Nanobody variants against a bacterial killer protein

The target is a bacterial protein known as killer protein, and the binder is a nanobody of 115 residues.

Target sequence: MSIRSFASKATETLFRTGRHKDFSGIAKVAVRKLDMLEAATVLQDLRSPPANHLEALKGDRAGQHSIRINDQFRICFIWGSSGPEQVEIVDYH

Starting nanobody: QLQLVESGGGLVQAGGSMRLSCAASRNIIDLWVGWHRQAPGKQRELVAKIIGRLINYADSVKGRFTISRDNTKNTVYLQMNSLKVEDTAVYYCAAFDDDLGKEYWGQGTQVTVSS

Backbone model:
Amino acid sequence: MSIRSFASKATETLFRTGRHKDFSGIAKVAVRKLDMLEAATVLQDLRSPPANHLEALKGDRAGQHSIRINDQFRICFIWGSSGPEQVEIVDYH
Amino acid sequence: QLQLVESGGGLVQAGGSMRLSCAASRNIIDLWVGWHRQAPGKQRELVAKIIGRLINYADSVKGRFTISRDNTKNTVYLQMNSLKVEDTAVYYCAAFDDDLGKEYWGQGTQVTVSS
Repeated sequence: MSIRSFASKATETLFRTGRHKDFSGIAKVAVRKLDMLEAATVLQDLRSPPANHLEALKGDRAGQHSIRINDQFRICFIWGSSGPEQVEIVDYH
Repeated sequence: QLQLVESGGGLVQAGGSMRLSCAASRNIIDLWVGWHRQAPGKQRELVAKIIGRLINYADSVKGRFTISRDNTKNTVYLQMNSLKVEDTAVYYCAAFDDDLGKEYWGQGTQVTVSS
């Protein structure tokens, strides 16, 4: 299901153009992970590959999920009834 | 290492159909695997890709092309229907292992659509 909204302009720019200065080192991988969100029809589709480490988030991001880009970056999102919402690349040191 | 070998290309009349195959040398279930094409004088473009149950298509081929996978044969297929002269290109199989940072490309197979 198509991505419905982005929580950051930088993430949206990266997805739509393939480039953004904040993500230059991870751009190709990040776009391919965003393509997974675009294609998913149910949340559980994102468990493959297992390296996504699909996770339900807690605390300040309760109600969100994440998939892994690398050890530093994840994609956080709300799994809405019409597709992913508030999609955002987040730096997790 | 992963080796990818394309087959099934050739000459076909416009409106016709063709099926491409991409045989992988090992299991590809956890990789983005798909097809890119490059027409003369143009940049290489994504056609279709699959990982798990997830599929992406280029807008120009939606409704005409179908990507599929047979995991028991480590093979990805591209069924191309309603072919147009504009589909003439070299078609490359590609796989992306984003956890290892590796890209794998086949040698390509020519598809020529005649009017």

The site is largely helical. It offers the hydrophobic target residues V29, M36, A39, A40 and P49, the acidic D35 and D45, and the basic R32 and R68. Numbering runs sequentially along each chain and follows no antibody scheme.

All structures and outcomes come from comparing computed models of the interface, not from measurements. Each design is built on and compared with the reference, the best design so far, which is initially the starting nanobody.

What does D30->P + I55->V + D99->T do? In the reference, binder D30 rests against target P49, I55 grazes target A39, and D99 forms a salt bridge with target R68.

Prediction: The design ranks far worse and has no reliable pose. Proline may distort CDR1, and threonine cannot keep the salt bridge, but their effects cannot be separated.

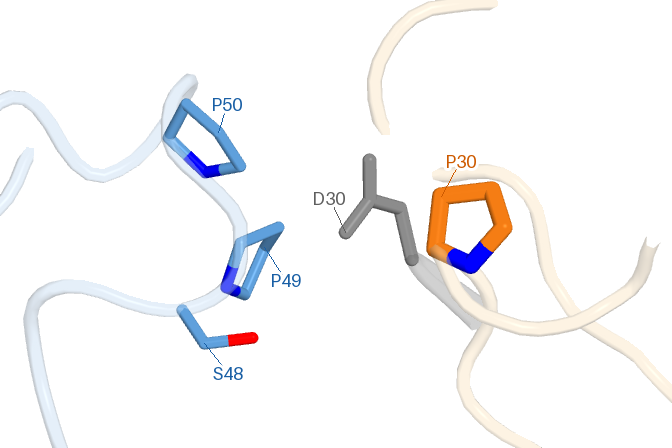
D30->P overlaid on the reference pose, with the old side chain gray, the new one orange and target S48, P49 and P50 blue. Each close-up shows one of several predicted models, with close polar atoms joined by dashes; a bond that most other predictions lack is treated as absent in the text.

How does L54->R + D98->E + D99->T fare? Binder L54 nestles among target M36, A39, A40 and D45. D98 touches target V29 and pairs with R32, while D99 pairs with target R68.

Prediction: The combination is predicted to be very damaging, and its placement is uncertain. Arginine plausibly suits the mostly nonpolar patch poorly, though both CDR3 edits may contribute.

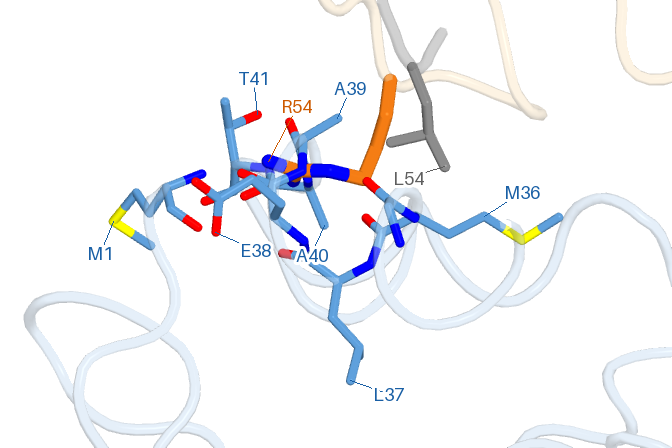
L54->R overlaid on the reference pose, near target M36, A39 and A40.

What about D30->N alone, at the CDR1 position that meets target P49?

Prediction: By the model, this design is far less likely to bind, and no dependable pose emerges. Asparagine keeps the size but drops the charge, so charge may matter, although the proline contact does not explain why.

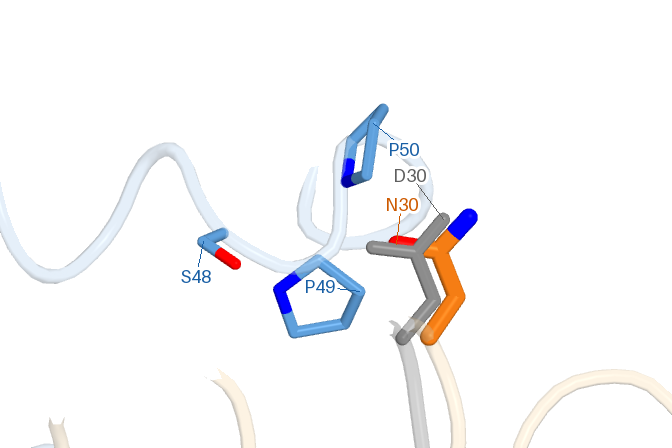
D30->N beside target S48, P49 and P50.

What follows from I51->V + D98->E + E103->D? Binder I51 lies against target M36 and P49, while D98 and E103 form salt bridges with target R32 and K28, respectively.

Prediction: It ranks worse, with no trustworthy contacts to inspect. Each edit preserves chemical character but changes length, suggesting that reach matters at one or more of these positions.

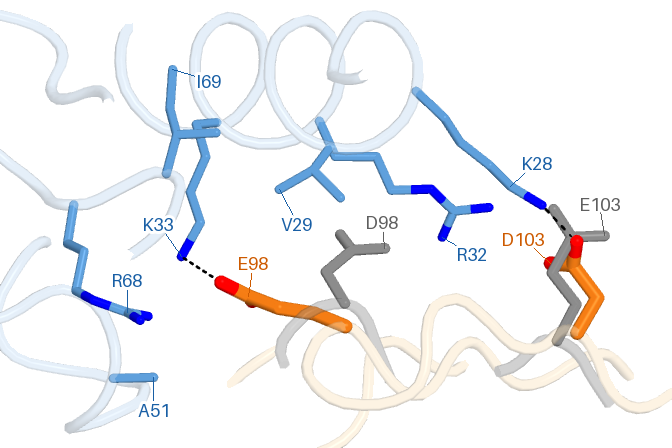
D98->E + E103->D with target residues including K28, V29 and R32.

What happens with L54->N, in CDR2, where the leucine contacts target M36, A39, A40 and D45?

Prediction: The edit is predicted to weaken binding greatly, and the model cannot place the nanobody with confidence. Asparagine is close to leucine in size but polar, so lost hydrophobic packing is the likely cause.

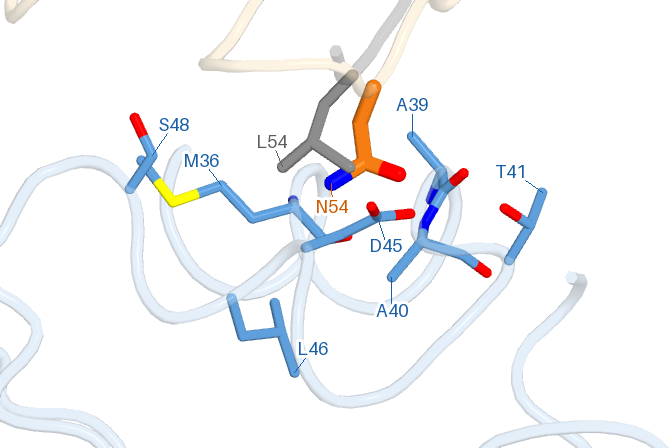
L54->N overlaid on the reference pose, among target M36, A39, A40 and D45.

How does W32->Y compare? This CDR1 tryptophan lies across target R32, D35 and M36 and hydrogen bonds to the backbone of R32.

Prediction: The design ranks far worse and lacks a settled pose. Tyrosine is also aromatic, but its smaller ring probably cannot reproduce both the broad packing and the hydrogen bond geometry.

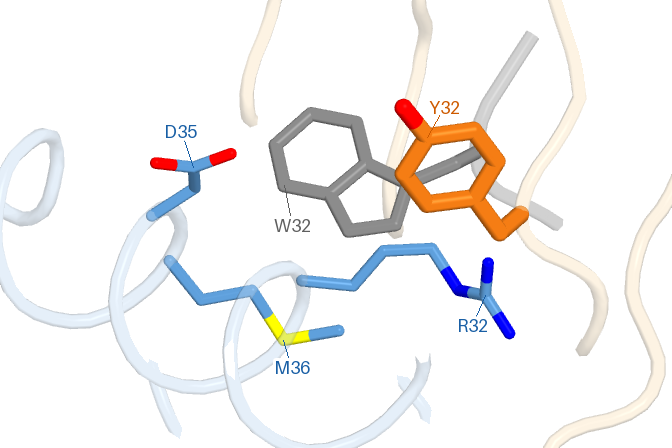
W32->Y beside target R32, D35 and M36.

What is the effect of F96->G, where the CDR3 phenylalanine leans on target R32?

Prediction: It is predicted to be severely damaging, leaving the pose unresolved. Glycine removes the ring that lies against the arginine and may also make the loop more flexible.

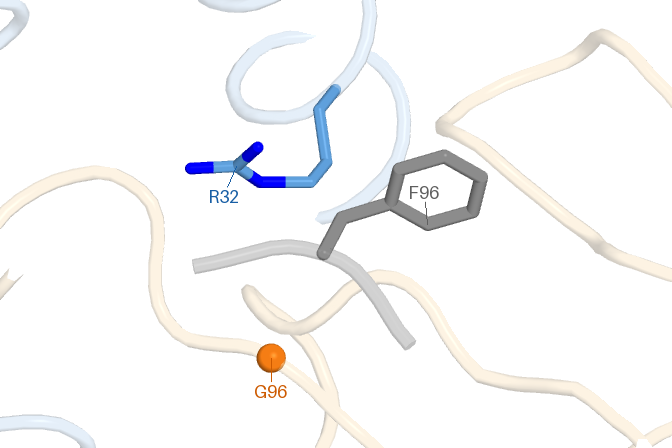
F96->G next to target R32.

What does R53->K change? This CDR2 arginine only brushes target D45.

Prediction: The design ranks worse, and its placement is unreliable. The positive charge remains and the original contact is marginal, so the contacts do not explain the result.

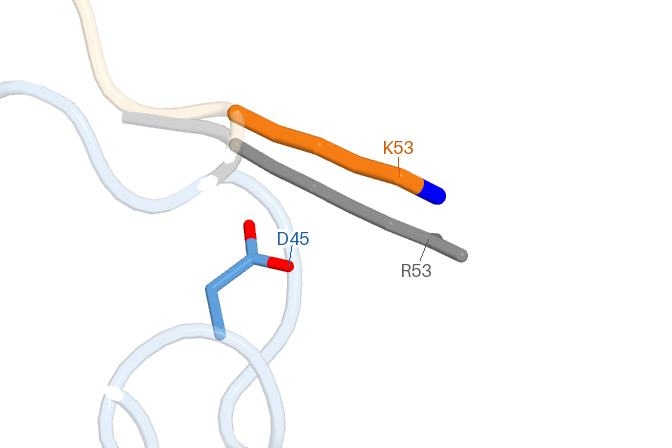
R53->K next to target D45.

How does D98->A fare, given that the binder aspartate touches target V29 and forms a salt bridge with target R32?

Prediction: Binding is predicted to be much weaker, with no convincing pose. Alanine cannot pair with arginine, which points to the salt bridge as an important contact.

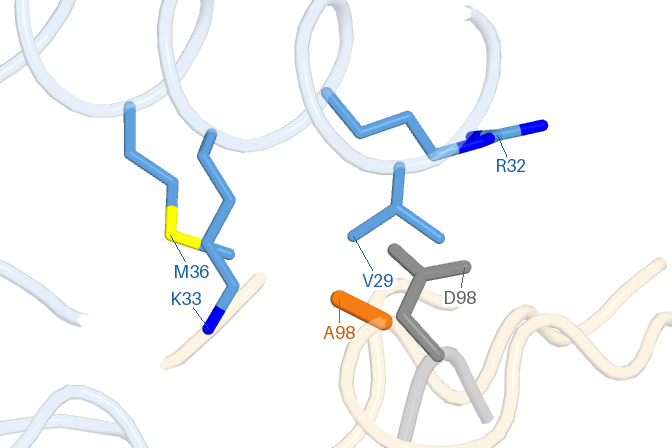
D98->A near target V29, R32, K33 and M36.

What comes of I55->R + D98->N + E103->D? Binder I55 skims target A39, D98 pairs with target R32, and E103 pairs with target K28.

Prediction: This design ranks far worse and cannot be placed reliably. Neutralizing position 98 is a plausible cause, in line with the alanine result, but the other edits may share responsibility.

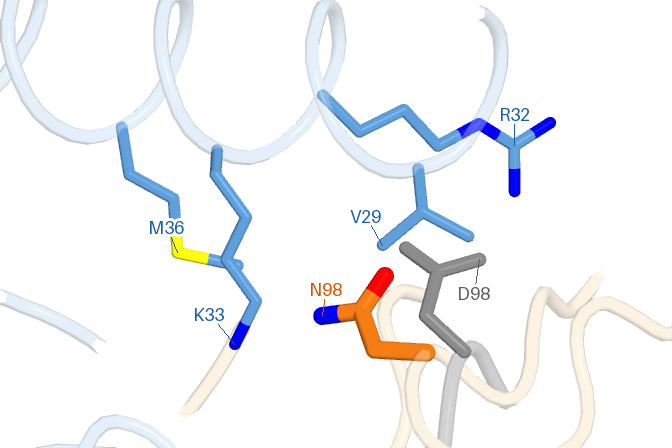
D98->N near target V29, R32, K33 and M36.

What about N56->I, where the CDR2 asparagine makes only glancing contact with target D35 and A39?

Prediction: The edit is predicted to be tolerated, ranking about level, and is not carried forward. Isoleucine packs against both target residues, but binder W32 loses its backbone hydrogen bond, and binder W32 and K49 stop packing against D35. The gains and losses may cancel.

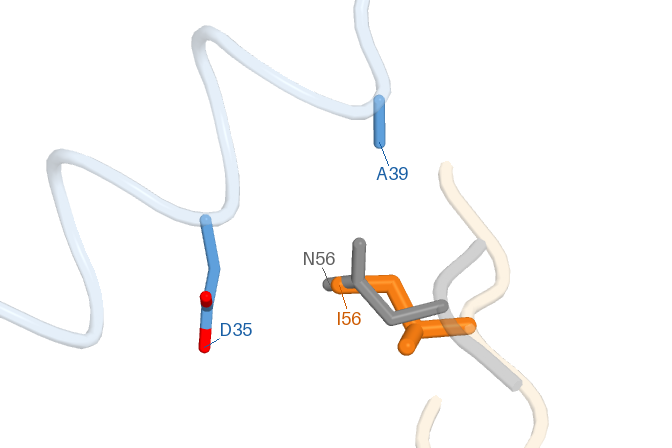
N56->I beside target D35 and A39.

What does L54->V do where the binder leucine meets target M36, A39, A40 and D45?

Prediction: The model finds it far less likely to bind and gives no firm pose. Valine is hydrophobic but shorter and branched nearer the backbone, so the patch seems to need leucine's reach and shape too.

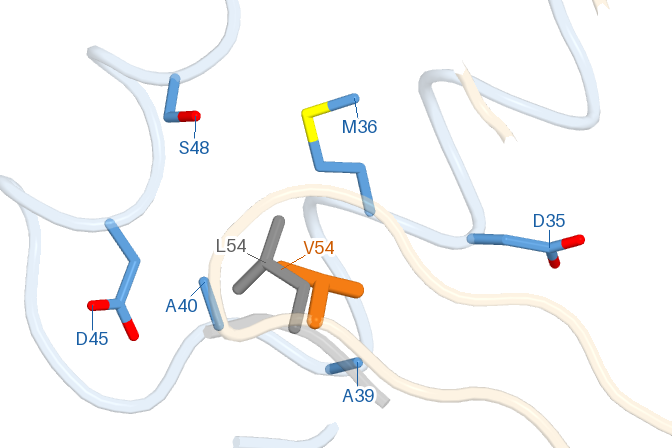
L54->V among target M36, A39, A40 and D45.

How does K49->N + F96->Y + D98->E compare? Binder K49 forms a salt bridge with target D35, while F96 and D98 both engage target R32.

Prediction: It ranks far worse, and its contacts are too uncertain to read. Losing the lysine's charge, disturbing the fit around R32, or both could account for this.

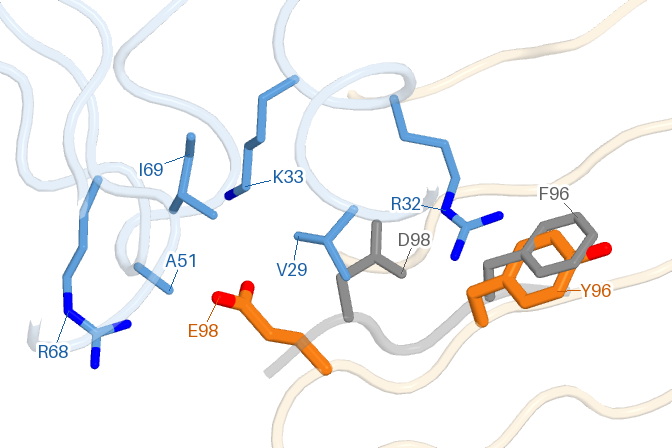
D98->E + F96->Y overlaid on the reference pose, near target V29, R32 and R68.

What happens with V33->T + N56->K + E103->D? Binder V33 has no consistent target contact, N56 grazes target D35 and A39, and E103 pairs with target K28.

Prediction: The design ranks better and becomes the reference, carrying all three edits forward. K56 packs against target D35 and forms a salt bridge with it, D103 pairs with target R32, and T33 still makes no steady contact. The added positive charge beside D35 is a plausible reason, but no design isolates it.

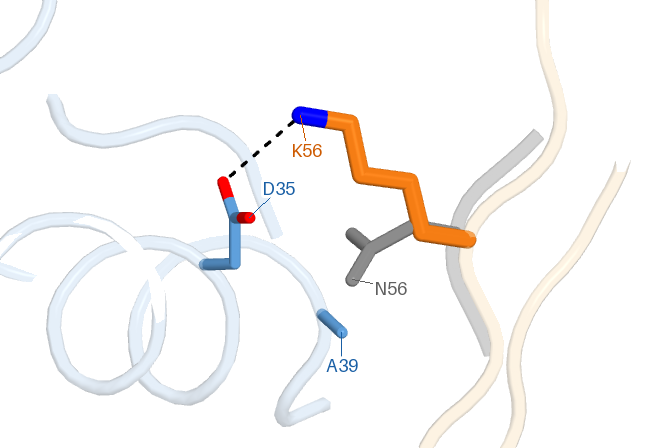
N56->K beside target D35 and A39.

What is the effect of R53->S? In the current reference, binder R53 forms a salt bridge with target D45.

Prediction: The edit is predicted to be advantageous and joins the reference. Serine only brushes D45, and binder D103 loses its salt bridge with target R32, so the contacts do not explain the gain. A small residue may sit more easily here than arginine or lysine, though lysine was tried in a different background.

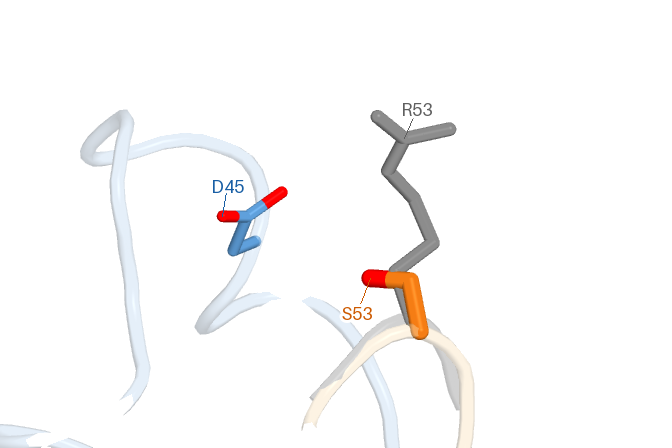
R53->S next to target D45.

What does D99->E do? In this reference, the CDR3 aspartate lightly touches target A51 and has no salt bridge with target R68.

Prediction: It is predicted to strengthen binding and is kept in the reference. Glutamate packs against A51 and pairs with R68, probably because its extra methylene group brings the charge within reach.

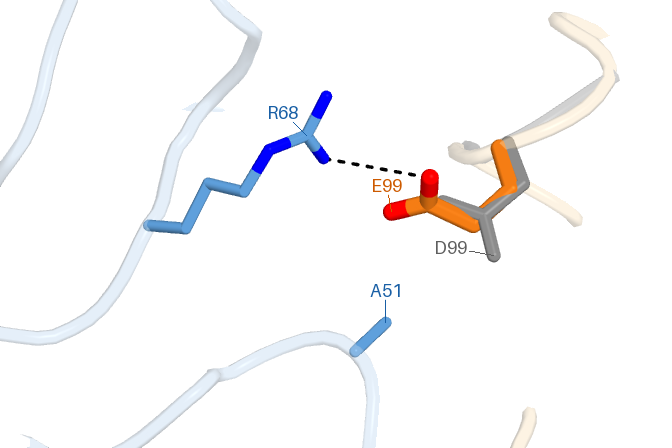
D99->E beside target A51 and R68.

How does L54->S + K56->Y + F96->L fare? Binder L54 sits among target M36, A39, A40 and D45, K56 pairs with target D35, and F96 rests on target R32.

Prediction: It ranks far worse, without a credible pose, and the reference stands. The edits remove a hydrophobic side chain at 54, a charge at 56 and a ring at 96, any of which could matter.

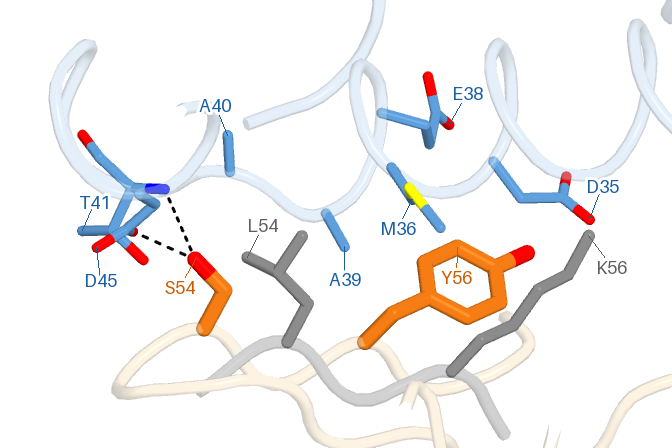
L54->S + K56->Y overlaid on the reference pose, near target D35, M36, A39 and D45.

The best design overall is V33->T + R53->S + N56->K + D99->E + E103->D. It ranks far better than the starting nanobody, and its interface is predicted with confidence.

Its sequence: QLQLVESGGGLVQAGGSMRLSCAASRNIIDLWTGWHRQAPGKQRELVAKIIGSLIKYADSVKGRFTISRDNTKNTVYLQMNSLKVEDTAVYYCAAFDDELGKDYWGQGTQVTVSS

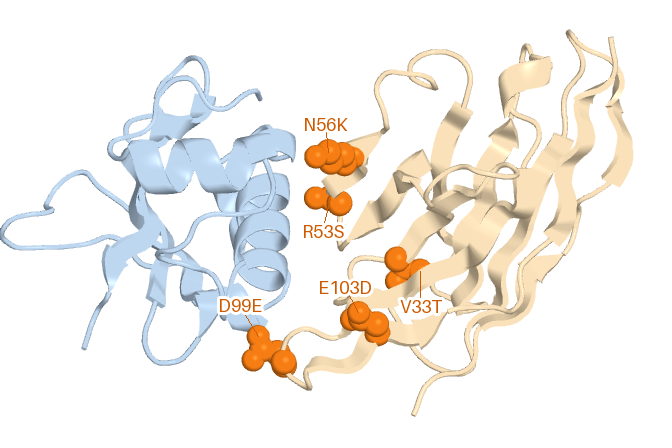
The whole final complex, with the target pale blue, the binder pale orange and side chains that differ from the start as orange spheres.

What does this target want from a binder? The predictions favor a hydrophobic center around target M36, made of binder W32, I51 and L54, with the ring of F96 against target R32. Around it they favor complementary charges: lysines at binder positions 49 and 56 for target D35, aspartate at 98 for target R32, and glutamate at 99 for target R68. They also favor aspartate at 30, beside target P49, and serine at 53, which hydrogen bonds to target D45 in the final model. The evidence for K49, I51 and K56 is less direct, since it comes from contacts and combined edits.

The predictions argue against shortening L54 or making it polar, removing the ring at 96, and neutralizing D30 or D98. Even conservative edits deserve caution, as W32->Y and L54->V are each predicted to weaken binding greatly.